# Reshaping a nanobody against a fungal inhibitor I9 domain

The target was an inhibitor I9 domain-containing protein from Fungi incertae sedis.

Target sequence: MSAKTGSYIVVFKPDTPDHVIEKAAKDVEASGGKIGHRYDSTMKGFSATVPDQVITTFQAHENLDYIEADGEVTAYAKSVGIGK

Starting nanobody, numbered sequentially along the chain: EVQLLESGGGLVQAGDSLRLSCAASGRTSGVPLMGWFRQAPGKEREFVAAIRRRGGRTYYADSVKGRFTISRDNAKNTVYLQMNSLKPEDTAIYYCAAAKIVISSFVPEISLYDYWGQGTQVTVSS

Predicted starting complex, target first:
């Protein structure tokens, strides 16, 4: 079993209170992850560099919307309107 | 939340092609990954292919590379599996699946997927 780390964007549902997101970020840090950016205007969430198995624990989080690899969200934003 | 409906299964002969469809409905913005698993009689459900909703990156099990192609239609929230050069070993129930979390190394892992269809039977006779 590998303890590979990845860079992720963790996105919560729009109605998620800020304190829930803050606690989630602290839990990532307690698990050995590092928070990159915190988002609060158009996207409720944060970016993180964290072991892959730690990120899977968010699967049960009631406020989670989705999690995607950091580069994929950026690539998607750049590709809007090109059909891929 | 998200409902998945498969179609396109059937009985074919070895060497034939089939195209499976999986239509997603509900809150599809929260499912960045969709794909296919299959379960042959007496075996565990195994990964076949997946595609990211954003960026379009694809993933394939080694056993289907070069024969199967996964694709999507963003306007219809539908994912397709084009299965060419079918073999009797491809006989299985094919399940559409969708996940809220994309971790590239975990894409083949069944436990990553949160939503499942009811399955469509594909039978390949020799």
């Amino acid at each position: 079993m590998s303890a590979k780390t990845g860079s992720y964007i963790v996105v919560f549902k729009p109605d998620t209170p800020d304190h829930v997101i803050e606690k989630a970020a602290k839990d990532v840090e307690a698990s050995g992850g590092k928070i990159g950016h915190r988002y609060d205007s158009t996207m409720k969430g944060f970016s993180a560099t964290v072991p892959d198995q730690v990120i899977t624990t968010f699967q049960a989080h009631e406020n989670l919307d989705y999690i995607e690899a950091d580069g994929e969200v950026t690539a998607y934003a750049k590709s809007v309107g090109i059909g891929k | 939340e998200v409902q998945l409906l498969e179609s396109g299964g059937g009985l074919v002969q070895a060497g034939d092609s089939l195209r499976l469809s999986c239509a997603a409905s509900g809150r599809t913005s929260g499912v960045p990954l969709m794909g296919w698993f299959r379960q042959a009689p007496g075996k565990e459900r195994e990964f076949v292919a997946a595609i990211r909703r954003r960026g379009g990156r694809t993933y394939y099990a080694d056993s289907v590379k070069g024969r199967f192609t996964i694709s999507r239609d963003n306007a219809k929230n539908t994912v397709y599996l084009q299965m060419n050069s079918l073999k009797p070993e491809d006989t299985a129930i094919y399940y559409c699946a969708a996940a809220k979390i994309v971790i590239s190394s975990f894409v083949p892992e069944i436990s990553l997927y949160d939503y499942w269809g009811q399955g469509t039977q594909v039978t390949v006779s020799s």

Every structure and change in binding described here was predicted by computation, not measured.

## 1. D114S

Binder D114, in CDR3, hydrogen-bonded to Q59 on a target helix. When D114S was introduced, the prediction was looser binding, so the starting design remained the reference. Serine held no lasting contact with the target, probably because it was too short to reach Q59.

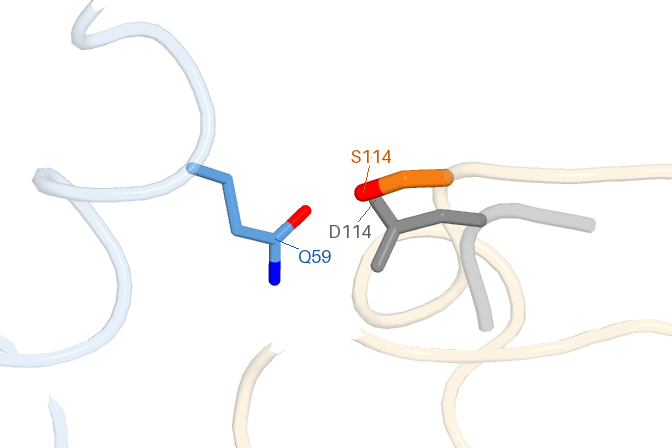
D114S beside target Q59, with the old side chain gray, the new one orange and the target blue. Only one of the repeated predictions is pictured each time, with dashes for its possible hydrogen bonds; the text goes by what most predictions agree on, which may be fewer bonds.

## 2. I101P

Binder I101, in CDR3, nestled against target F58, Q59, L64 and I67. I101P greatly weakened predicted binding and was discarded. The mutant could not be placed reliably on the target. Proline likely filled this largely hydrophobic patch poorly, and it may have distorted the backbone of binder K100 and V102, both hydrogen-bonded to the backbone of target I67.

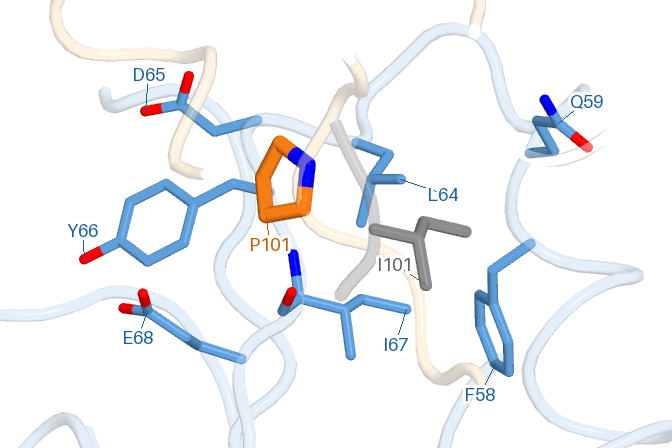
I101P overlaid on the reference pose, with target F58, Q59 and L64 through E68.

## 3. R54K, I101M and D114E

In CDR2, binder R54 lay against target Y66 and formed a salt bridge with E68. I101 occupied its hydrophobic patch, and D114 bonded to target Q59. Once the binder acquired R54K, I101M and D114E, the modelled complex was less stable, and the reference stood.

K54 touched target E68 without a salt bridge. M101 met target T56, Q59 and I67 but left F58 and L64. E114 only grazed Q59, and binder L112 lost its backbone bond to that residue. Each swap looked conservative yet cost contacts, so none could be blamed alone.

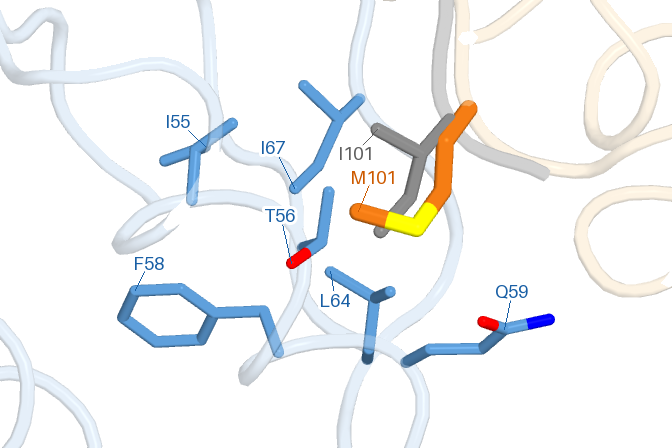
I101M among target I55, T56, F58, Q59, L64 and I67.

## 4. L112N

Binder L112, in CDR3, hydrogen-bonded to target Q59 through its backbone. The L112N mutant was assessed next, and its predicted binding was weaker than that of the reference, which was kept. The backbone bond survived, but binder I101 lost contact with target F58. Leucine may have helped position the loop.

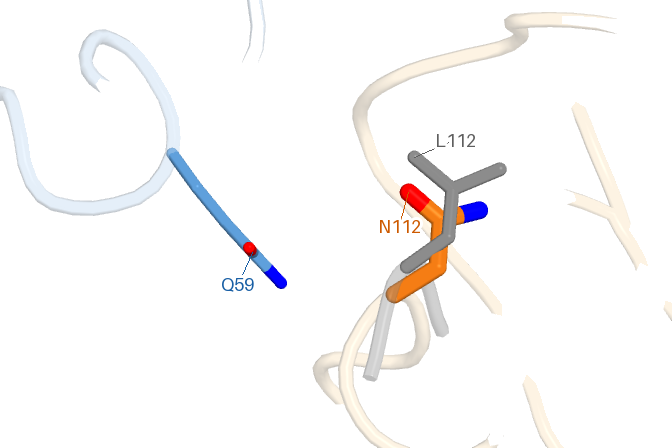
L112N beside target Q59.

## 5. G30T, I101T and L112Q

Binder G30, in CDR1, brushed target D65 and Y66, while I101 filled the hydrophobic patch and L112 bonded to target Q59. For G30T, I101T and L112Q together, the computed verdict was far looser binding, and the set was dropped. No dependable pose emerged. A smaller, polar residue at 101 was a plausible cause, though the swaps were not separated.

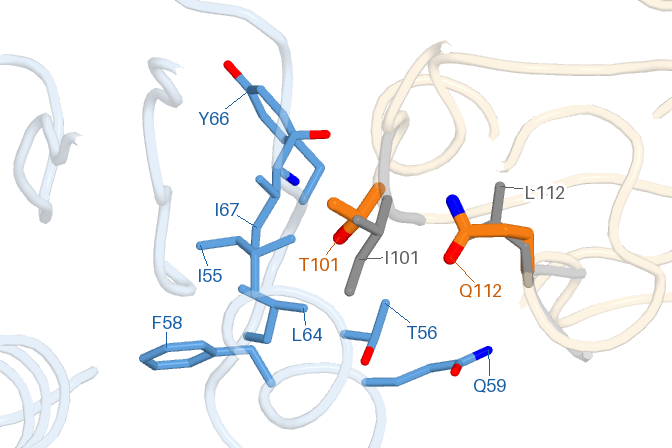
I101T and L112Q overlaid on the reference pose, with target I55, T56, F58, Q59, L64, Y66 and I67.

## 6. Y113G

Binder Y113, in CDR3, made only glancing contact with target Q59. All told, the Y113G mutant was predicted to bind far more weakly and was rejected. Its placement on the target was uncertain. So faint a contact could not explain the loss; perhaps the ring braced CDR3, and glycine left the loop too flexible.

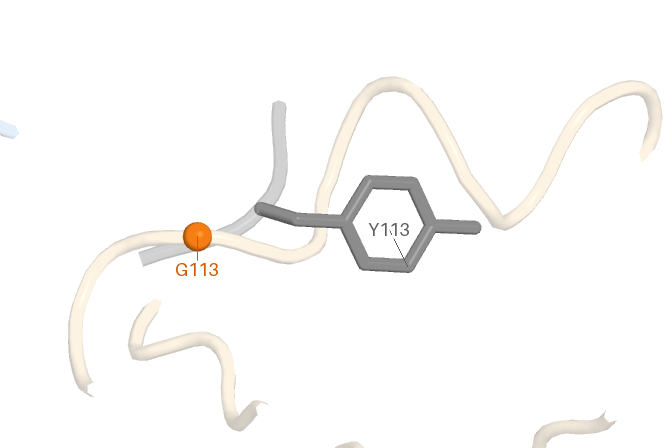
Y113G, with no target residue near enough to draw.

## 7. R27W

Binder R27, in CDR1, formed a salt bridge with target D65. Introducing R27W gave looser predicted binding, leaving the reference unchanged. Tryptophan found no steady partner, and binder R52 stopped packing against target E72. New hydrogen bonds, from binder S29 to target D65 and binder R54 to target Y66, apparently did not repay the lost charge pair.

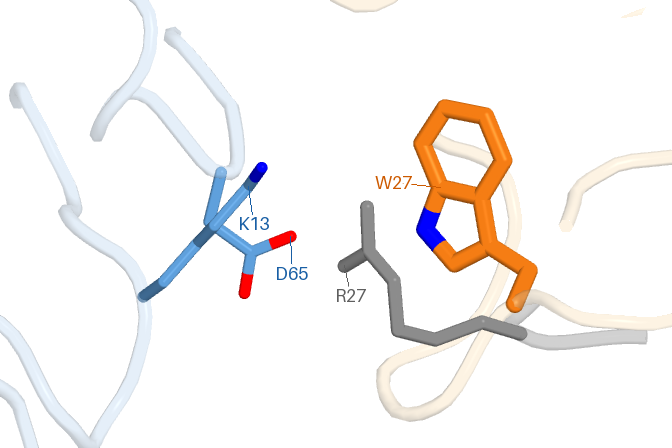
R27W near target K13 and D65.

## 8. P32R

Binder P32, in CDR1, rested on Y66 and E68 of a target strand. P32R sharply weakened predicted binding and was not kept. The model gave no trustworthy pose. Although arginine could in principle pair with E68, this spot probably suited a compact, rigid residue.

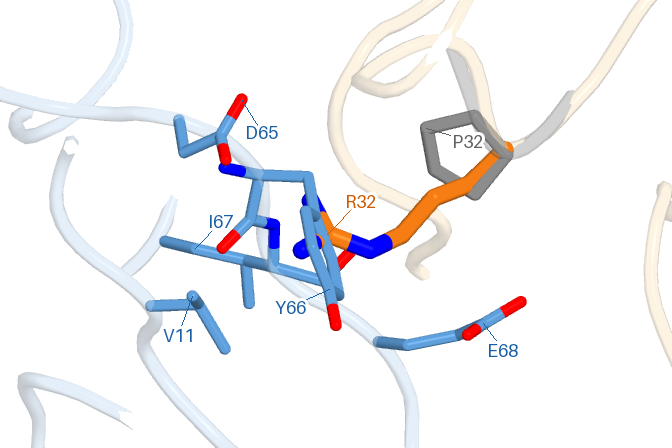
P32R overlaid on the reference pose, with target V11 and D65 through E68.

## 9. I103W, S111F and L112Y

In CDR3, binder I103 packed against target Y8, D52 and I55, while S111 and L112 made backbone hydrogen bonds to target Q59. With I103W, S111F and L112Y, the complex was expected to be much less stable, so the reference stayed. The mutant had no well-defined pose. The large rings may have crowded the interface, but their individual effects were unknown.

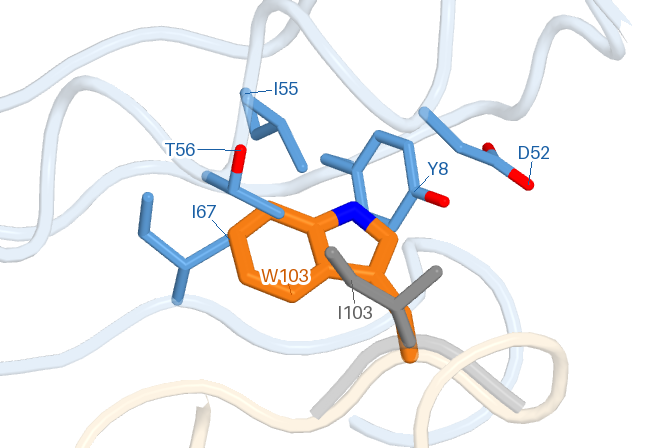
I103W overlaid on the reference pose, with target Y8, D52, I55, T56 and I67.

## 10. L112V

Binder L112 reached target Q59 through its backbone. Here the mutant under assessment was L112V, whose predicted binding was weaker than the reference's, and it was set aside. The bond persisted, while binder R52 no longer packed on target E72. The contacts offered no clear explanation, but with asparagine also faring worse, leucine's size and shape seemed to matter as well as its hydrophobicity.

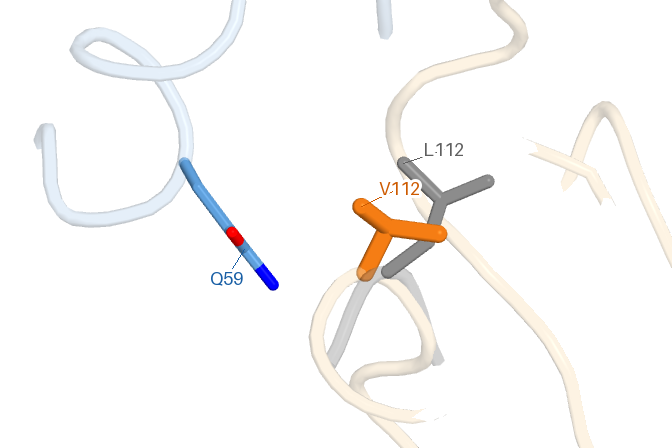
L112V beside target Q59.

## 11. S105D

Binder S105, in CDR3, hydrogen-bonded to target D52. The computed verdict on S105D was tighter binding, and this mutant became the reference. Aspartate lay against target K4 and formed a salt bridge with it. That attraction apparently outweighed both the lost hydrogen bond and the like charge of nearby D52.

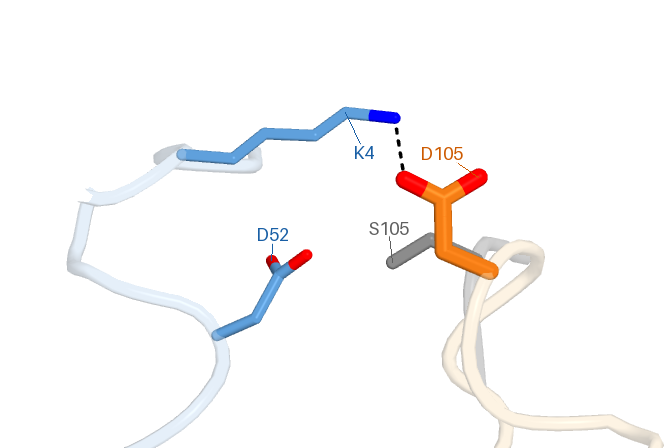
S105D with target K4 and D52.

## 12. S29D

Binder S29, in CDR1, skimmed target Y66. Overall, the S29D mutant was predicted to bind more weakly, so the reference kept only S105D. Aspartate touched Y66 just as lightly, leaving the result unexplained by contacts. Longer-range repulsion from target D65 and E68 was one possibility.

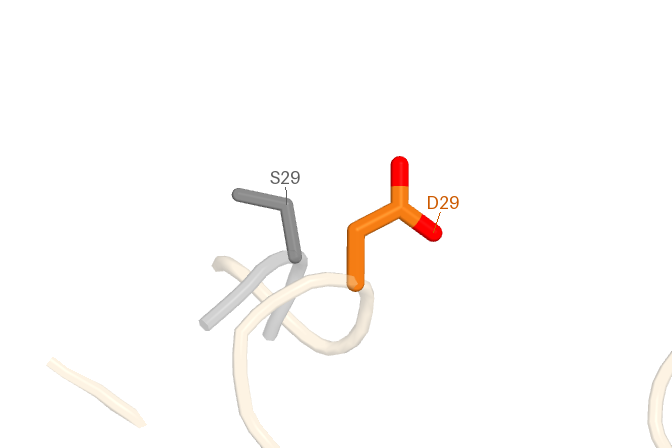
S29D, with no target residue within drawing range.

## 13. K100R

Binder K100, in CDR3, shared a backbone-to-backbone hydrogen bond with target I67. When K100R was introduced, predicted binding tightened, and the swap joined S105D in the reference. Arginine kept that bond and added one to the backbone of target Q59, although binder R52 lost a salt bridge to target E68. The guanidinium group, with its reach and extra hydrogen-bond donors, probably supplied the gain.

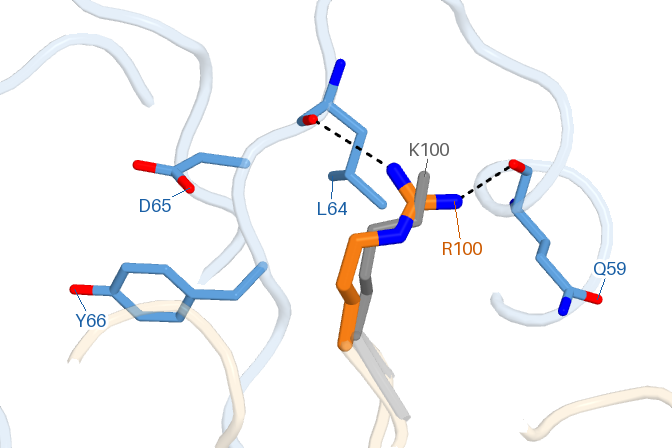
K100R with target Q59, L64, D65 and Y66.

## 14. R54V, R100K and L112S

In the current reference, binder R54 paired with target E68 and leaned on Y76, R100 bonded to the backbones of target Q59 and I67, and L112 packed against target T56. Together, R54V, R100K and L112S greatly weakened predicted binding and were discarded.

V54 still touched target Y76 but could not form the salt bridge. K100 kept the I67 bond and met target L64, but lost the Q59 bond. S112 merely brushed Q59. Binder V102 gained a backbone bond to target A69, while binder I103 left target I55 and binder F106 left target D52 and Q53. Reverting to lysine probably accounted for part of the loss, given the preceding mutant.

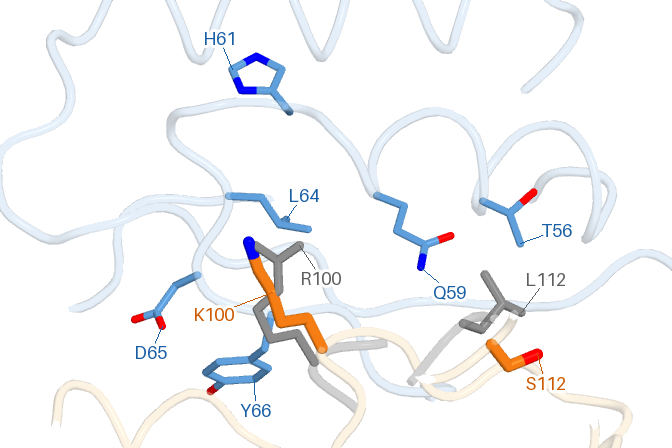
R100K and L112S with target T56, Q59, H61, L64, D65 and Y66.

## 15. G30S, R52N and S111N

Binder G30 brushed target D65 and Y66. Binder R52, in CDR2, packed and formed a salt bridge with target E72, and S111 made a backbone bond to target Q59. After the binder acquired G30S, R52N and S111N, the modelled complex was more stable, and all three entered the reference.

S30 hydrogen-bonded to target D65, N52 bonded to target E68, and N111 preserved the Q59 bond. Small hydrogen-bond donors seemed to suit this acidic stretch, though no swap could be credited alone.

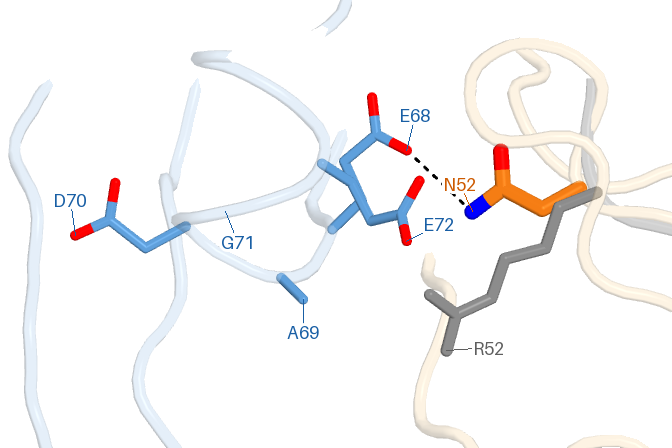
R52N with target E68, A69, D70, G71 and E72.

## 16. G55N, R100F and D114Q

Binder G55, in CDR2, made a backbone hydrogen bond to target E72. R100 bonded to target Q59 and I67, and D114 also bonded to Q59. The mutant assessed carried G55N, R100F and D114Q, and its predicted binding was far weaker than that of the reference, which stood. No reliable pose was found. Phenylalanine could not supply arginine's side-chain bond, but the other swaps may also have contributed.

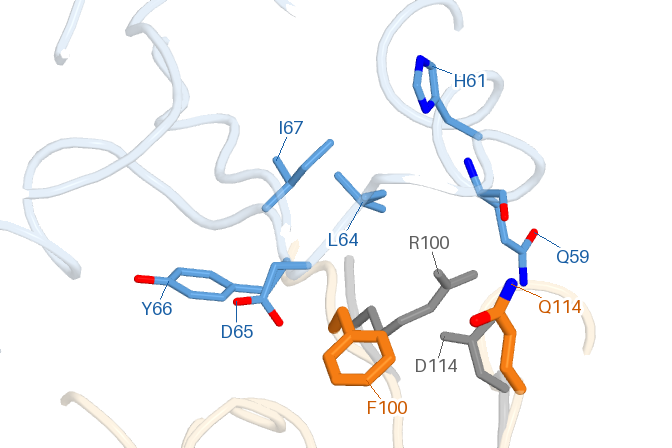
R100F and D114Q overlaid on the reference pose, with target Q59, H61 and L64 through I67.

## 17. I101L, D105R and L112Y

Binder I101 filled the hydrophobic patch, D105 paired with target K4 close to D52, and L112 lay against target T56. For I101L, D105R and L112Y, the computed verdict was much looser binding, and none was kept. The binder's position became uncertain. Arginine may have repelled K4, and the other swaps may have disturbed packing, but these causes could not be untangled.

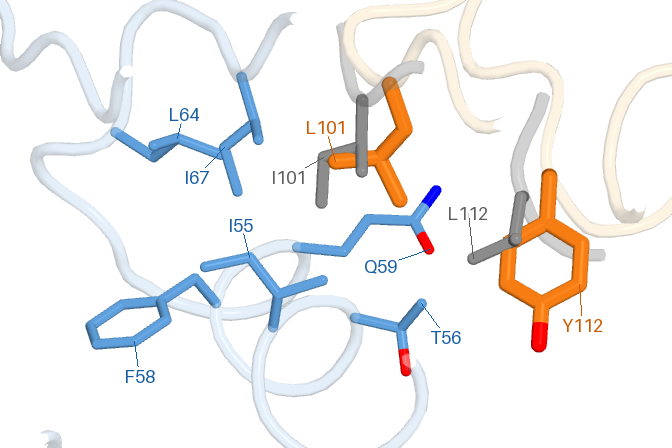
I101L and L112Y with target I55, T56, F58, Q59, L64 and I67.

## What the predictions favored

The best design was mutant 15, carrying G30S, R52N, K100R, S105D and S111N. It was predicted to bind far better than the starting nanobody, with a confidently modelled interface.

Final sequence: EVQLLESGGGLVQAGDSLRLSCAASGRTSSVPLMGWFRQAPGKEREFVAAINRRGGRTYYADSVKGRFTISRDNAKNTVYLQMNSLKPEDTAIYYCAAARIVISDFVPEINLYDYWGQGTQVTVSS

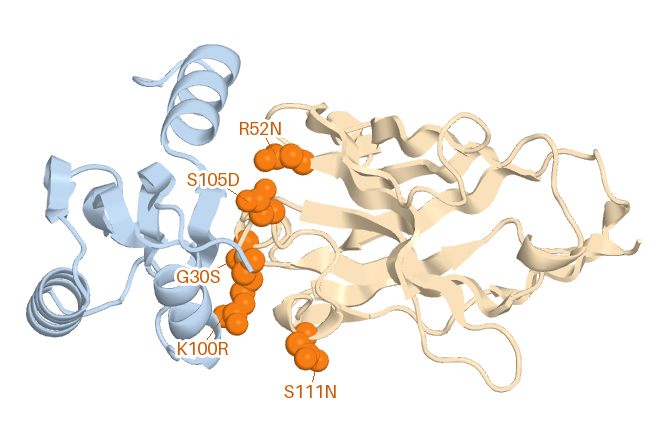
The final complex, with the target pale blue, the binder pale orange and the changed side chains as orange spheres.

The predictions favored a CDR3 paired with the backbone of target I67 through binder positions 100 and 102, with I101 in the patch formed by target F58, Q59, L64 and I67. Every mutant replacing that isoleucine fared worse, though only proline was tested alone. Binder I103 and F106 extended the packing around target D52, while P32, L112 and Y113 were best left in place.

Around this core, the models preferred matched polar partners. On the binder, these were aspartate at 105 for target K4, R100 and D114 for target Q59, R27 for target D65, and R54 for target E68. Binder S30, N52 and N111 were supported only as a group.

The predictions argued against proline at 101, arginine at 32, glycine at 113, aspartate at 29, and shortening the side chains at 112 or 114. Every mutant that introduced an aromatic ring also fared worse, although only R27W isolated such a swap.